User: The target is a bacterial HPr family phosphocarrier protein.

Target sequence: MQTITYKITDPRGIHARPAGQLVKLISGYKSSCKMGKADQLIDGKRLLLVMKLAIQQGEEMVLQFDGPDEVEAAEAAKQFLQANL

Starting minibinder: DEEFDKILVYLERVVSLIEKLDKLELPLPPELRKLEDKLDRAFIDNDDDNDEALFKYARSYARRLQKYVKRVDDDDDDDDDDD

Predicted starting complex, target first:
Amino acid sequence: MQTITYKITDPRGIHARPAGQLVKLISGYKSSCKMGKADQLIDGKRLLLVMKLAIQQGEEMVLQFDGPDEVEAAEAAKQFLQANL
Amino acid sequence: DEEFDKILVYLERVVSLIEKLDKLELPLPPELRKLEDKLDRAFIDNDDDNDEALFKYARSYARRLQKYVKRVDDDDDDDDDDD
């Protein structure tokens, strides 16, 4: 299991476009993903659930990857978050 | 990827409308679960040409849900139409 904690820097927080791009990225990996606030993790491959995440600028987002490519998936997600959010 | 942006616009509407139904304590129509399932499968499969199918499912979901929400609002207005 790989766990990433990322502090959102985008002034709009999590919003539809990067949320959808993130889900599409994650869905290309075999590992399962859960994401959200630390006490409210949802299935990160469920597009509508990820779009409903209300994580604002300055708030921390947790992502958990578990599977055969979990290290690669976690690294890709981390780089995406750093570049886009 | 402009087609993906259009998909997201429709899905934002879907999320907003589902939240409205939840506030009204109304169930999501079961026929729309079929469209949601198709959306999830198309997105998870990540087929190379899936963007067109995703667009069709997202648009259909948003339009049908919008129609349903408007109908239940009109029925509520009709039920409350004692002014």

Advisor: Every structure and effect on binding here is a model's prediction, presumably reasonable but not measured.

User: Does Leu8→Glu + Ile18→Tyr + Ile44→Val reduce the binder's predicted affinity?

Advisor: No, it raises it greatly in the model, and this mutant becomes the parent sequence. On the binder's first helix, Leu8 lay against target Ala16 and Arg17; Glu8 keeps Ala16 and forms a salt bridge with target Arg12. Tyr18 reaches target Leu48 and Lys52, where isoleucine had no lasting contact. On the second helix, Val44 settles against target Ser27, which Ile44 only grazed. Binder Asp40 loses its salt bridge to target Arg46. No single mutation can be credited.

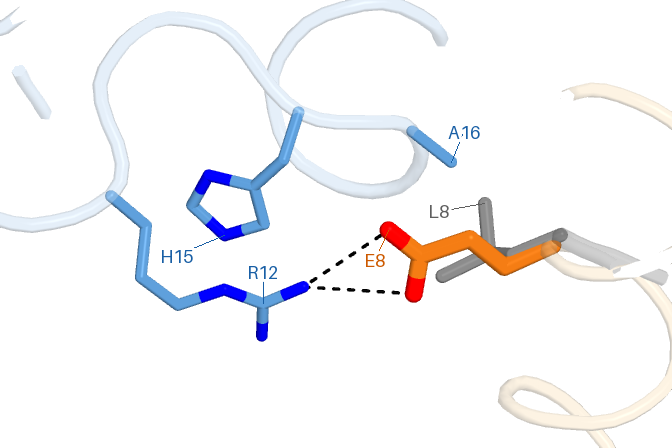
Leu8→Glu near target Arg12, His15 and Ala16, with the old side chain gray, the new one orange and target residues blue. Here and below, any dashes link polar atoms that lie close in one sampled model; the text counts only contacts that most of the models share.

User: Could Val44→Ile + Asn50→Thr cost the binder some of its predicted grip?

Advisor: Yes, the modelled grip loosens. Ile44 again only brushes target Ser27 and Lys45, and binder Arg33 leaves target Arg46. Loop position 50 makes no stable contact either way, so valine may fit better at 44, though that change isn't isolated.

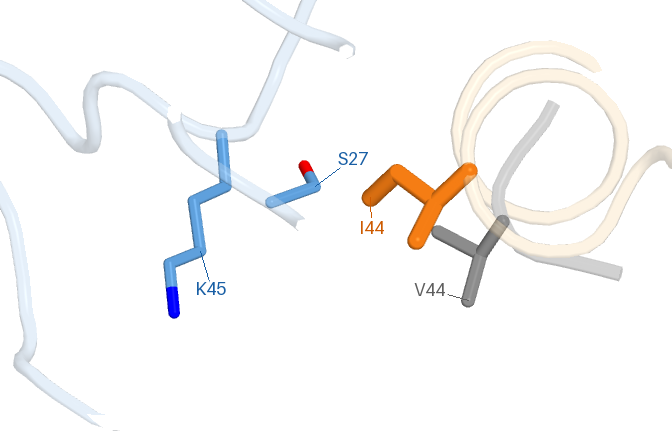
Val44→Ile beside target Ser27 and Lys45.

User: Is predicted binding better after Leu11→Trp + Tyr18→Ala, or not?

Advisor: Not. It's predicted to be far worse, with no reliable docked arrangement. Binder Leu11 sat against target Leu48 and Met51, and Tyr18 against Leu48 and Lys52. Tryptophan may crowd that greasy patch while alanine leaves it uncovered.

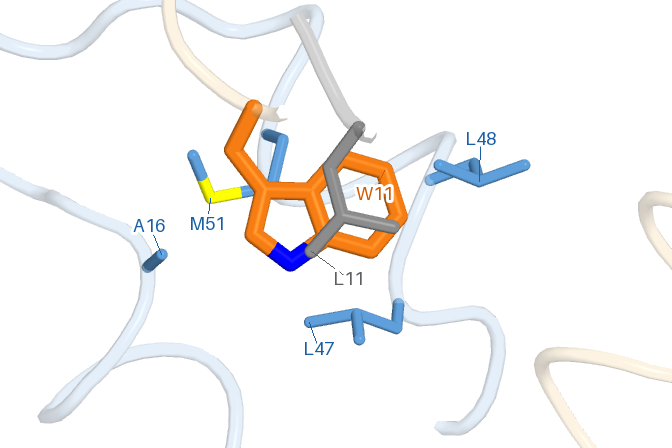
Leu11→Trp with target Ala16, Leu47, Leu48 and Met51.

User: In which direction does Phe43→Pro push predicted binding?

Advisor: Steeply downward, and the model can't place the binder with confidence. Phe43 rested on target Gly20 and Leu47. Proline removes the ring and, lacking a backbone NH, probably disturbs the second helix.

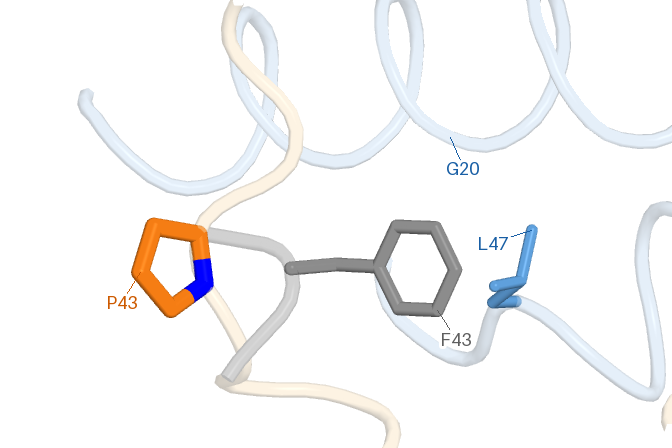
Phe43→Pro, overlaid on the parent's pose, by target Gly20 and Leu47.

User: Does Asp40→Asn reduce predicted binding to the target?

Advisor: No, it increases it in the model, making this the parent sequence. Binder Asp40 hydrogen-bonded to the backbone of target Leu47; Asn40 keeps that bond and also engages the backbone of target Lys45. An amide can donate as well as accept hydrogen bonds, which likely explains the gain.

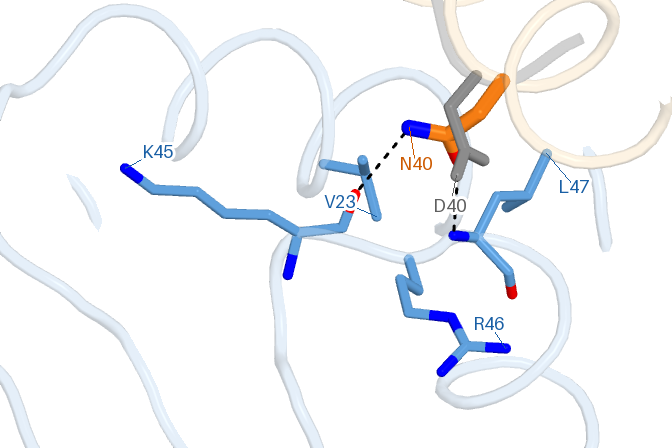
Asp40→Asn among target Val23, Lys45, Arg46 and Leu47.

User: Does Asn46→Ser compromise predicted binding relative to the parent sequence?

Advisor: Yes, the model says it does. This binder loop residue hydrogen-bonds to target Lys24 through its backbone with either side chain, so the contacts don't explain the loss.

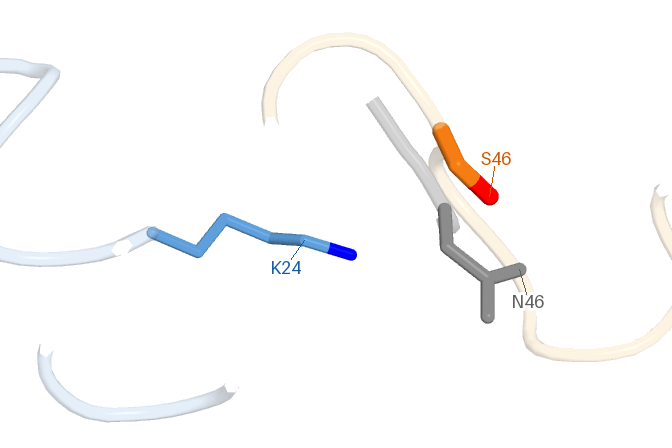
Asn46→Ser next to target Lys24.

User: Does Arg33→Leu lower the computed affinity?

Advisor: Yes, it's computed to fall. Arg33, on the binder's second helix, lies against target Arg46 despite their shared positive charge. Leucine loses that contact, although binder Asn40 now touches Arg46. Arginines can stack their flat ends, which may outweigh the repulsion.

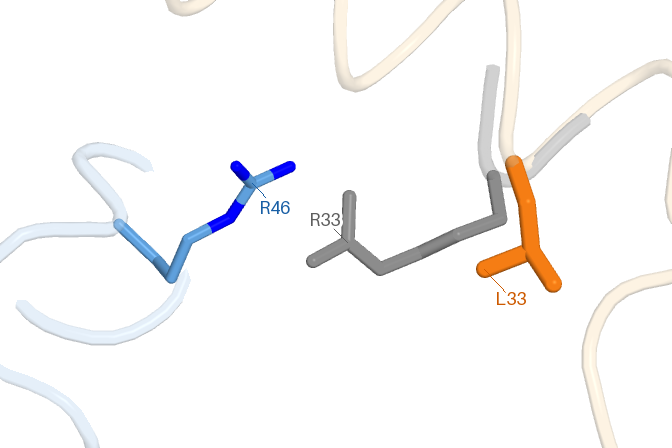
Arg33→Leu near target Arg46.

User: Could Arg33→Tyr weaken the modelled hold on the target?

Advisor: Yes, the predicted hold slackens. Tyrosine also fails to stay against target Arg46, even though binder Asp37 gains a salt bridge to that residue and Asn40 touches it. Arginine's long reach may be what both replacements lack.

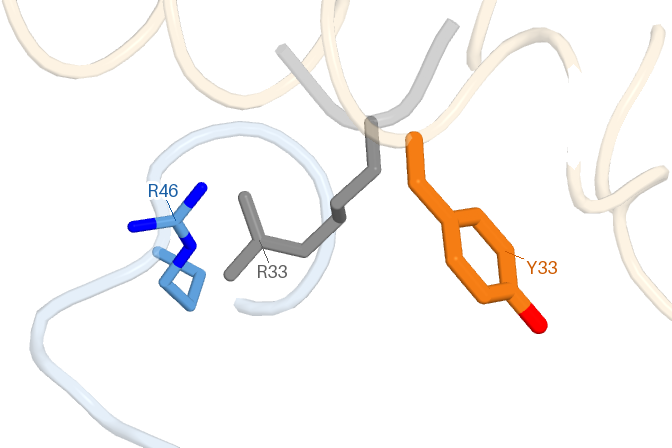
Arg33→Tyr near target Arg46.

User: Is modelled binding better after Glu12→Met + Tyr18→Ile + Glu19→His, or not?

Advisor: Not. It's computed to be much worse. Binder Tyr18 covered target Leu48, Leu49 and Lys52, whereas isoleucine keeps only Lys52. His19 gains a hydrogen bond to that lysine's backbone, and Met12 skims target Met51 as glutamate did. Binder Val44 and Asn46 also let go of target Ser27 and Lys24. Losing the broad ring is a plausible cause, but isn't tested alone.

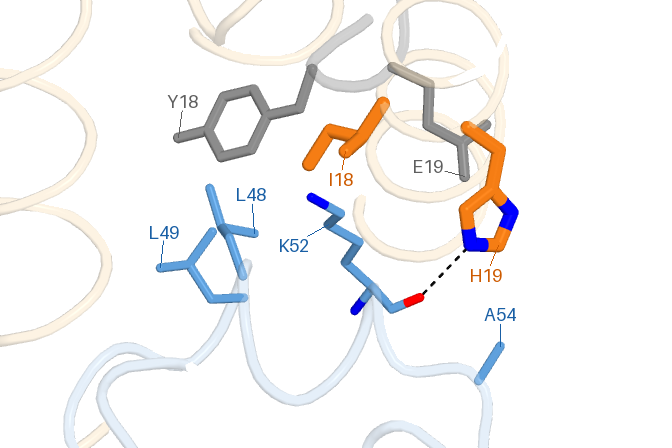
Tyr18→Ile + Glu19→His with target Leu48, Leu49, Lys52 and Ala54.

User: Which way does Phe4→Arg move predicted binding?

Advisor: Downward, in the model. Phe4, early in the binder's first helix, lay on target Ala16 and Arg17. Arginine gives up that packing and brings a positive charge close to Arg17, and both effects probably hurt.

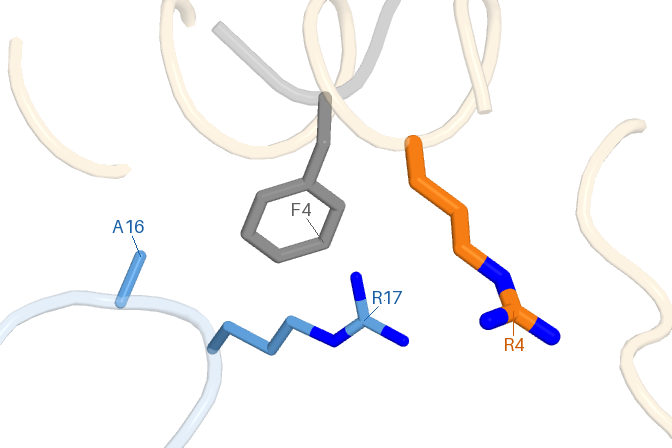
Phe4→Arg by target Ala16 and Arg17.

User: Does Arg33→Glu + Val44→Phe reduce computed binding?

Advisor: Yes, a large drop is predicted. Glu33 makes no lasting contact with target Arg46 despite the opposite charge. Phe44 spreads beyond target Ser27 onto Val23, Lys24 and Lys45. New salt bridges form elsewhere, but binder Glu8, Val14 and Asp22 lose their contacts with target Ala16, Leu48 and Lys52, respectively. The bulkier ring may shift the whole binder.

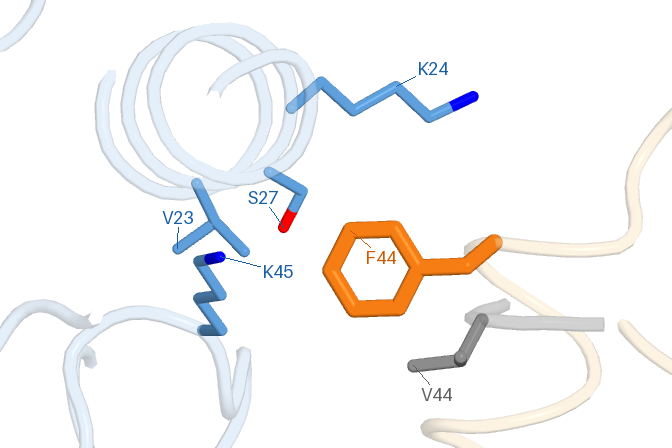
Val44→Phe against target Val23, Lys24, Ser27 and Lys45.

User: Does Phe4→His + Glu12→Val + Asn40→Asp compromise modelled binding compared with the parent?

Advisor: Yes, severely, and the model finds no trustworthy pose. The mutant replaces the ring that lay on target Ala16 and Arg17, and undoes the amide that bonded to the target's Lys45 and Leu47 backbone. Binder Glu12 only grazed target Met51. The blame can't be apportioned.

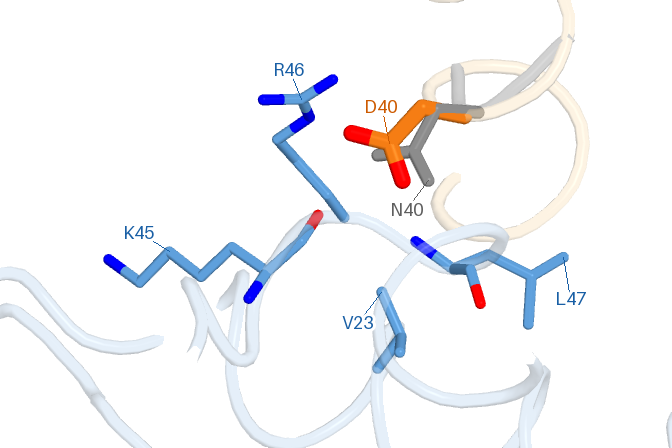
Asn40→Asp, overlaid on the parent's pose, with target Val23, Lys45, Arg46 and Leu47.

User: Does Val9→Arg + Glu19→Arg reduce the expected affinity?

Advisor: No, it's expected to rise, and this becomes the parent sequence. Binder Glu19 hardly reached target Lys52; Arg19 lies along it and hydrogen-bonds to its backbone, as a long donor side chain can. Position 9 has no stable target contact before or after, so Arg19 is the likelier contributor, though the two aren't separated.

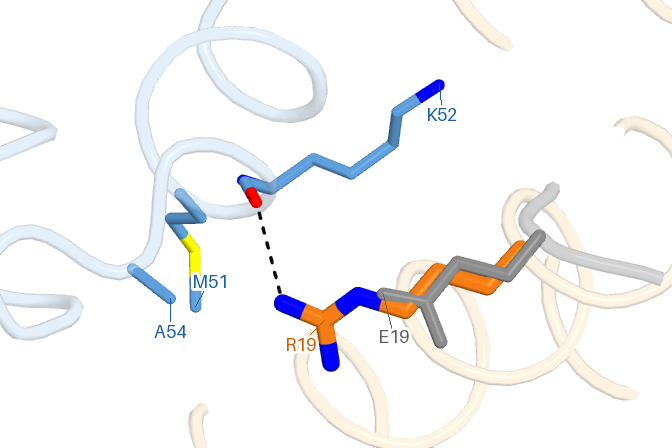
Glu19→Arg with target Met51, Lys52 and Ala54.

User: Could Val14→Ser + Tyr57→Ile + Arg71→Ala cost some predicted grip?

Advisor: No, the modelled grip stays about as before, and the parent is kept. Ser14 touches target Leu48 as valine did, while positions 57 and 71, on the binder's third helix, stay clear of the target. Binder Asn40 loses its bond to target Lys45, perhaps offset by added packing on target Leu47 and Leu48.

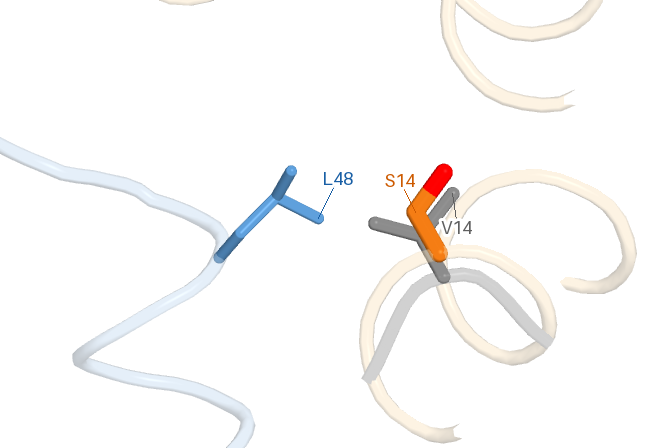
Val14→Ser beside target Leu48.

User: Is computed binding better after Glu8→Gln + Arg19→Ala + Asp22→Tyr, or not?

Advisor: Not. The prediction is far worse. Gln8 keeps its hold on target Ala16 and touches His15, but lacks the charge for the salt bridge to Arg12. Ala19 and Tyr22 both lose target Lys52, which binder Arg19 held by its backbone and Asp22 by a salt bridge. These polar losses probably add up.

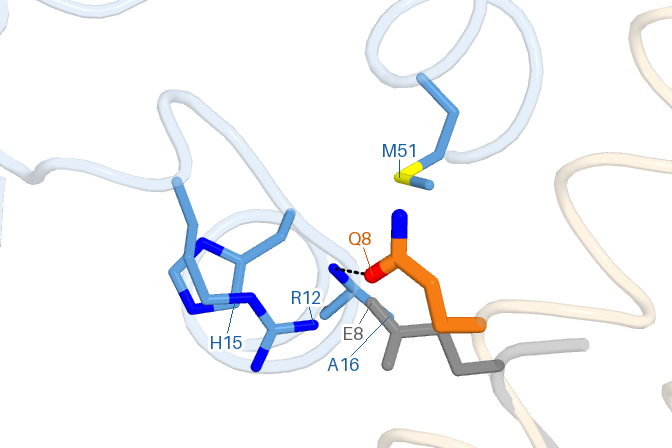
Glu8→Gln among target Arg12, His15, Ala16 and Met51.

User: In which direction does Phe43→Tyr push modelled binding?

Advisor: Sharply downward, by prediction. Tyr43 keeps phenylalanine's contact with target Leu47 and adds Gly20 and Lys24, yet binder Phe4 leaves target Ala16 and Glu8 loses its salt bridge to target Arg12. The hydroxyl may nudge the binder out of position.

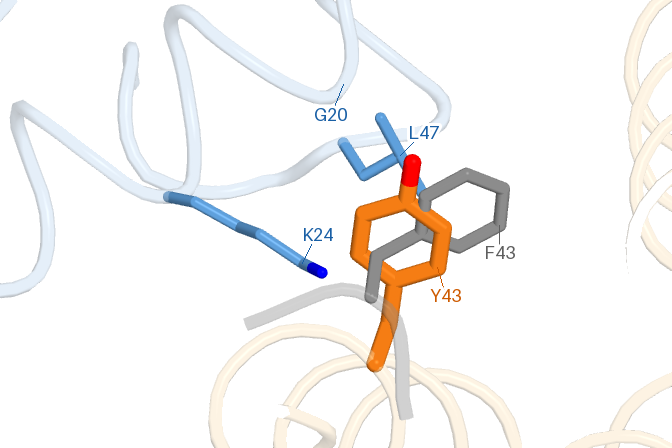
Phe43→Tyr with target Gly20, Lys24 and Leu47.

User: Which design comes out best overall?

Advisor: The one carrying Leu8→Glu + Val9→Arg + Ile18→Tyr + Glu19→Arg + Asp40→Asn + Ile44→Val. It's predicted to bind far better than the start, with a confidently modelled interface.

Final sequence: DEEFDKIERYLERVVSLYRKLDKLELPLPPELRKLEDKLNRAFVDNDDDNDEALFKYARSYARRLQKYVKRVDDDDDDDDDDD

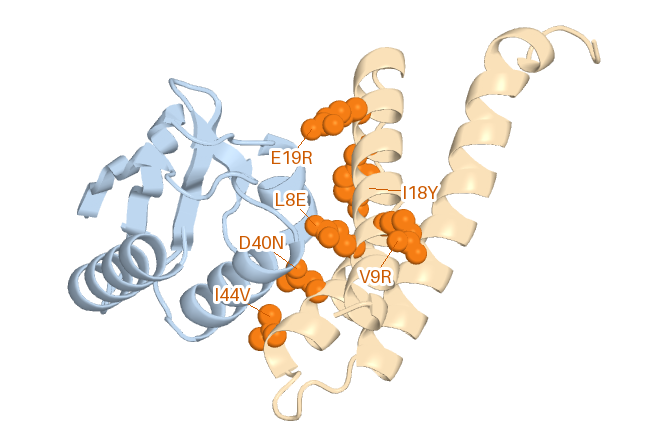
The final complex, with the target pale blue, the binder pale orange and the changed side chains as orange spheres.

User: What does this target want from a binder?

Advisor: The predictions favor nonpolar packing supported by well-placed polar groups. On the binder's first helix, that means Phe4 on target Ala16 and Arg17, Leu11 and Val15 on target Met51, and a broad Tyr18 across target Leu48, Leu49 and Lys52. Acidic Glu8 and Asp22 pair with target Arg12 and Lys52, and Arg19 reaches the Lys52 backbone.

On the second helix, they favor Arg33 and Glu36 at target Arg46, an amide at 40 for the target's Lys45 and Leu47 backbone, Phe43 on target Leu47 and a compact Val44 on target Ser27. Binder Asn46 and Asp47 meet target Lys24 from the loop, while binder positions 14, 57 and 71 appear tolerant.

The predictions disfavor proline or tyrosine at binder position 43, arginine at 4, serine at 46 and leucine or tyrosine at 33. Extra bulk at 11 or 44 and smaller residues at 18 also look unfavorable, though that evidence comes only from combined mutations.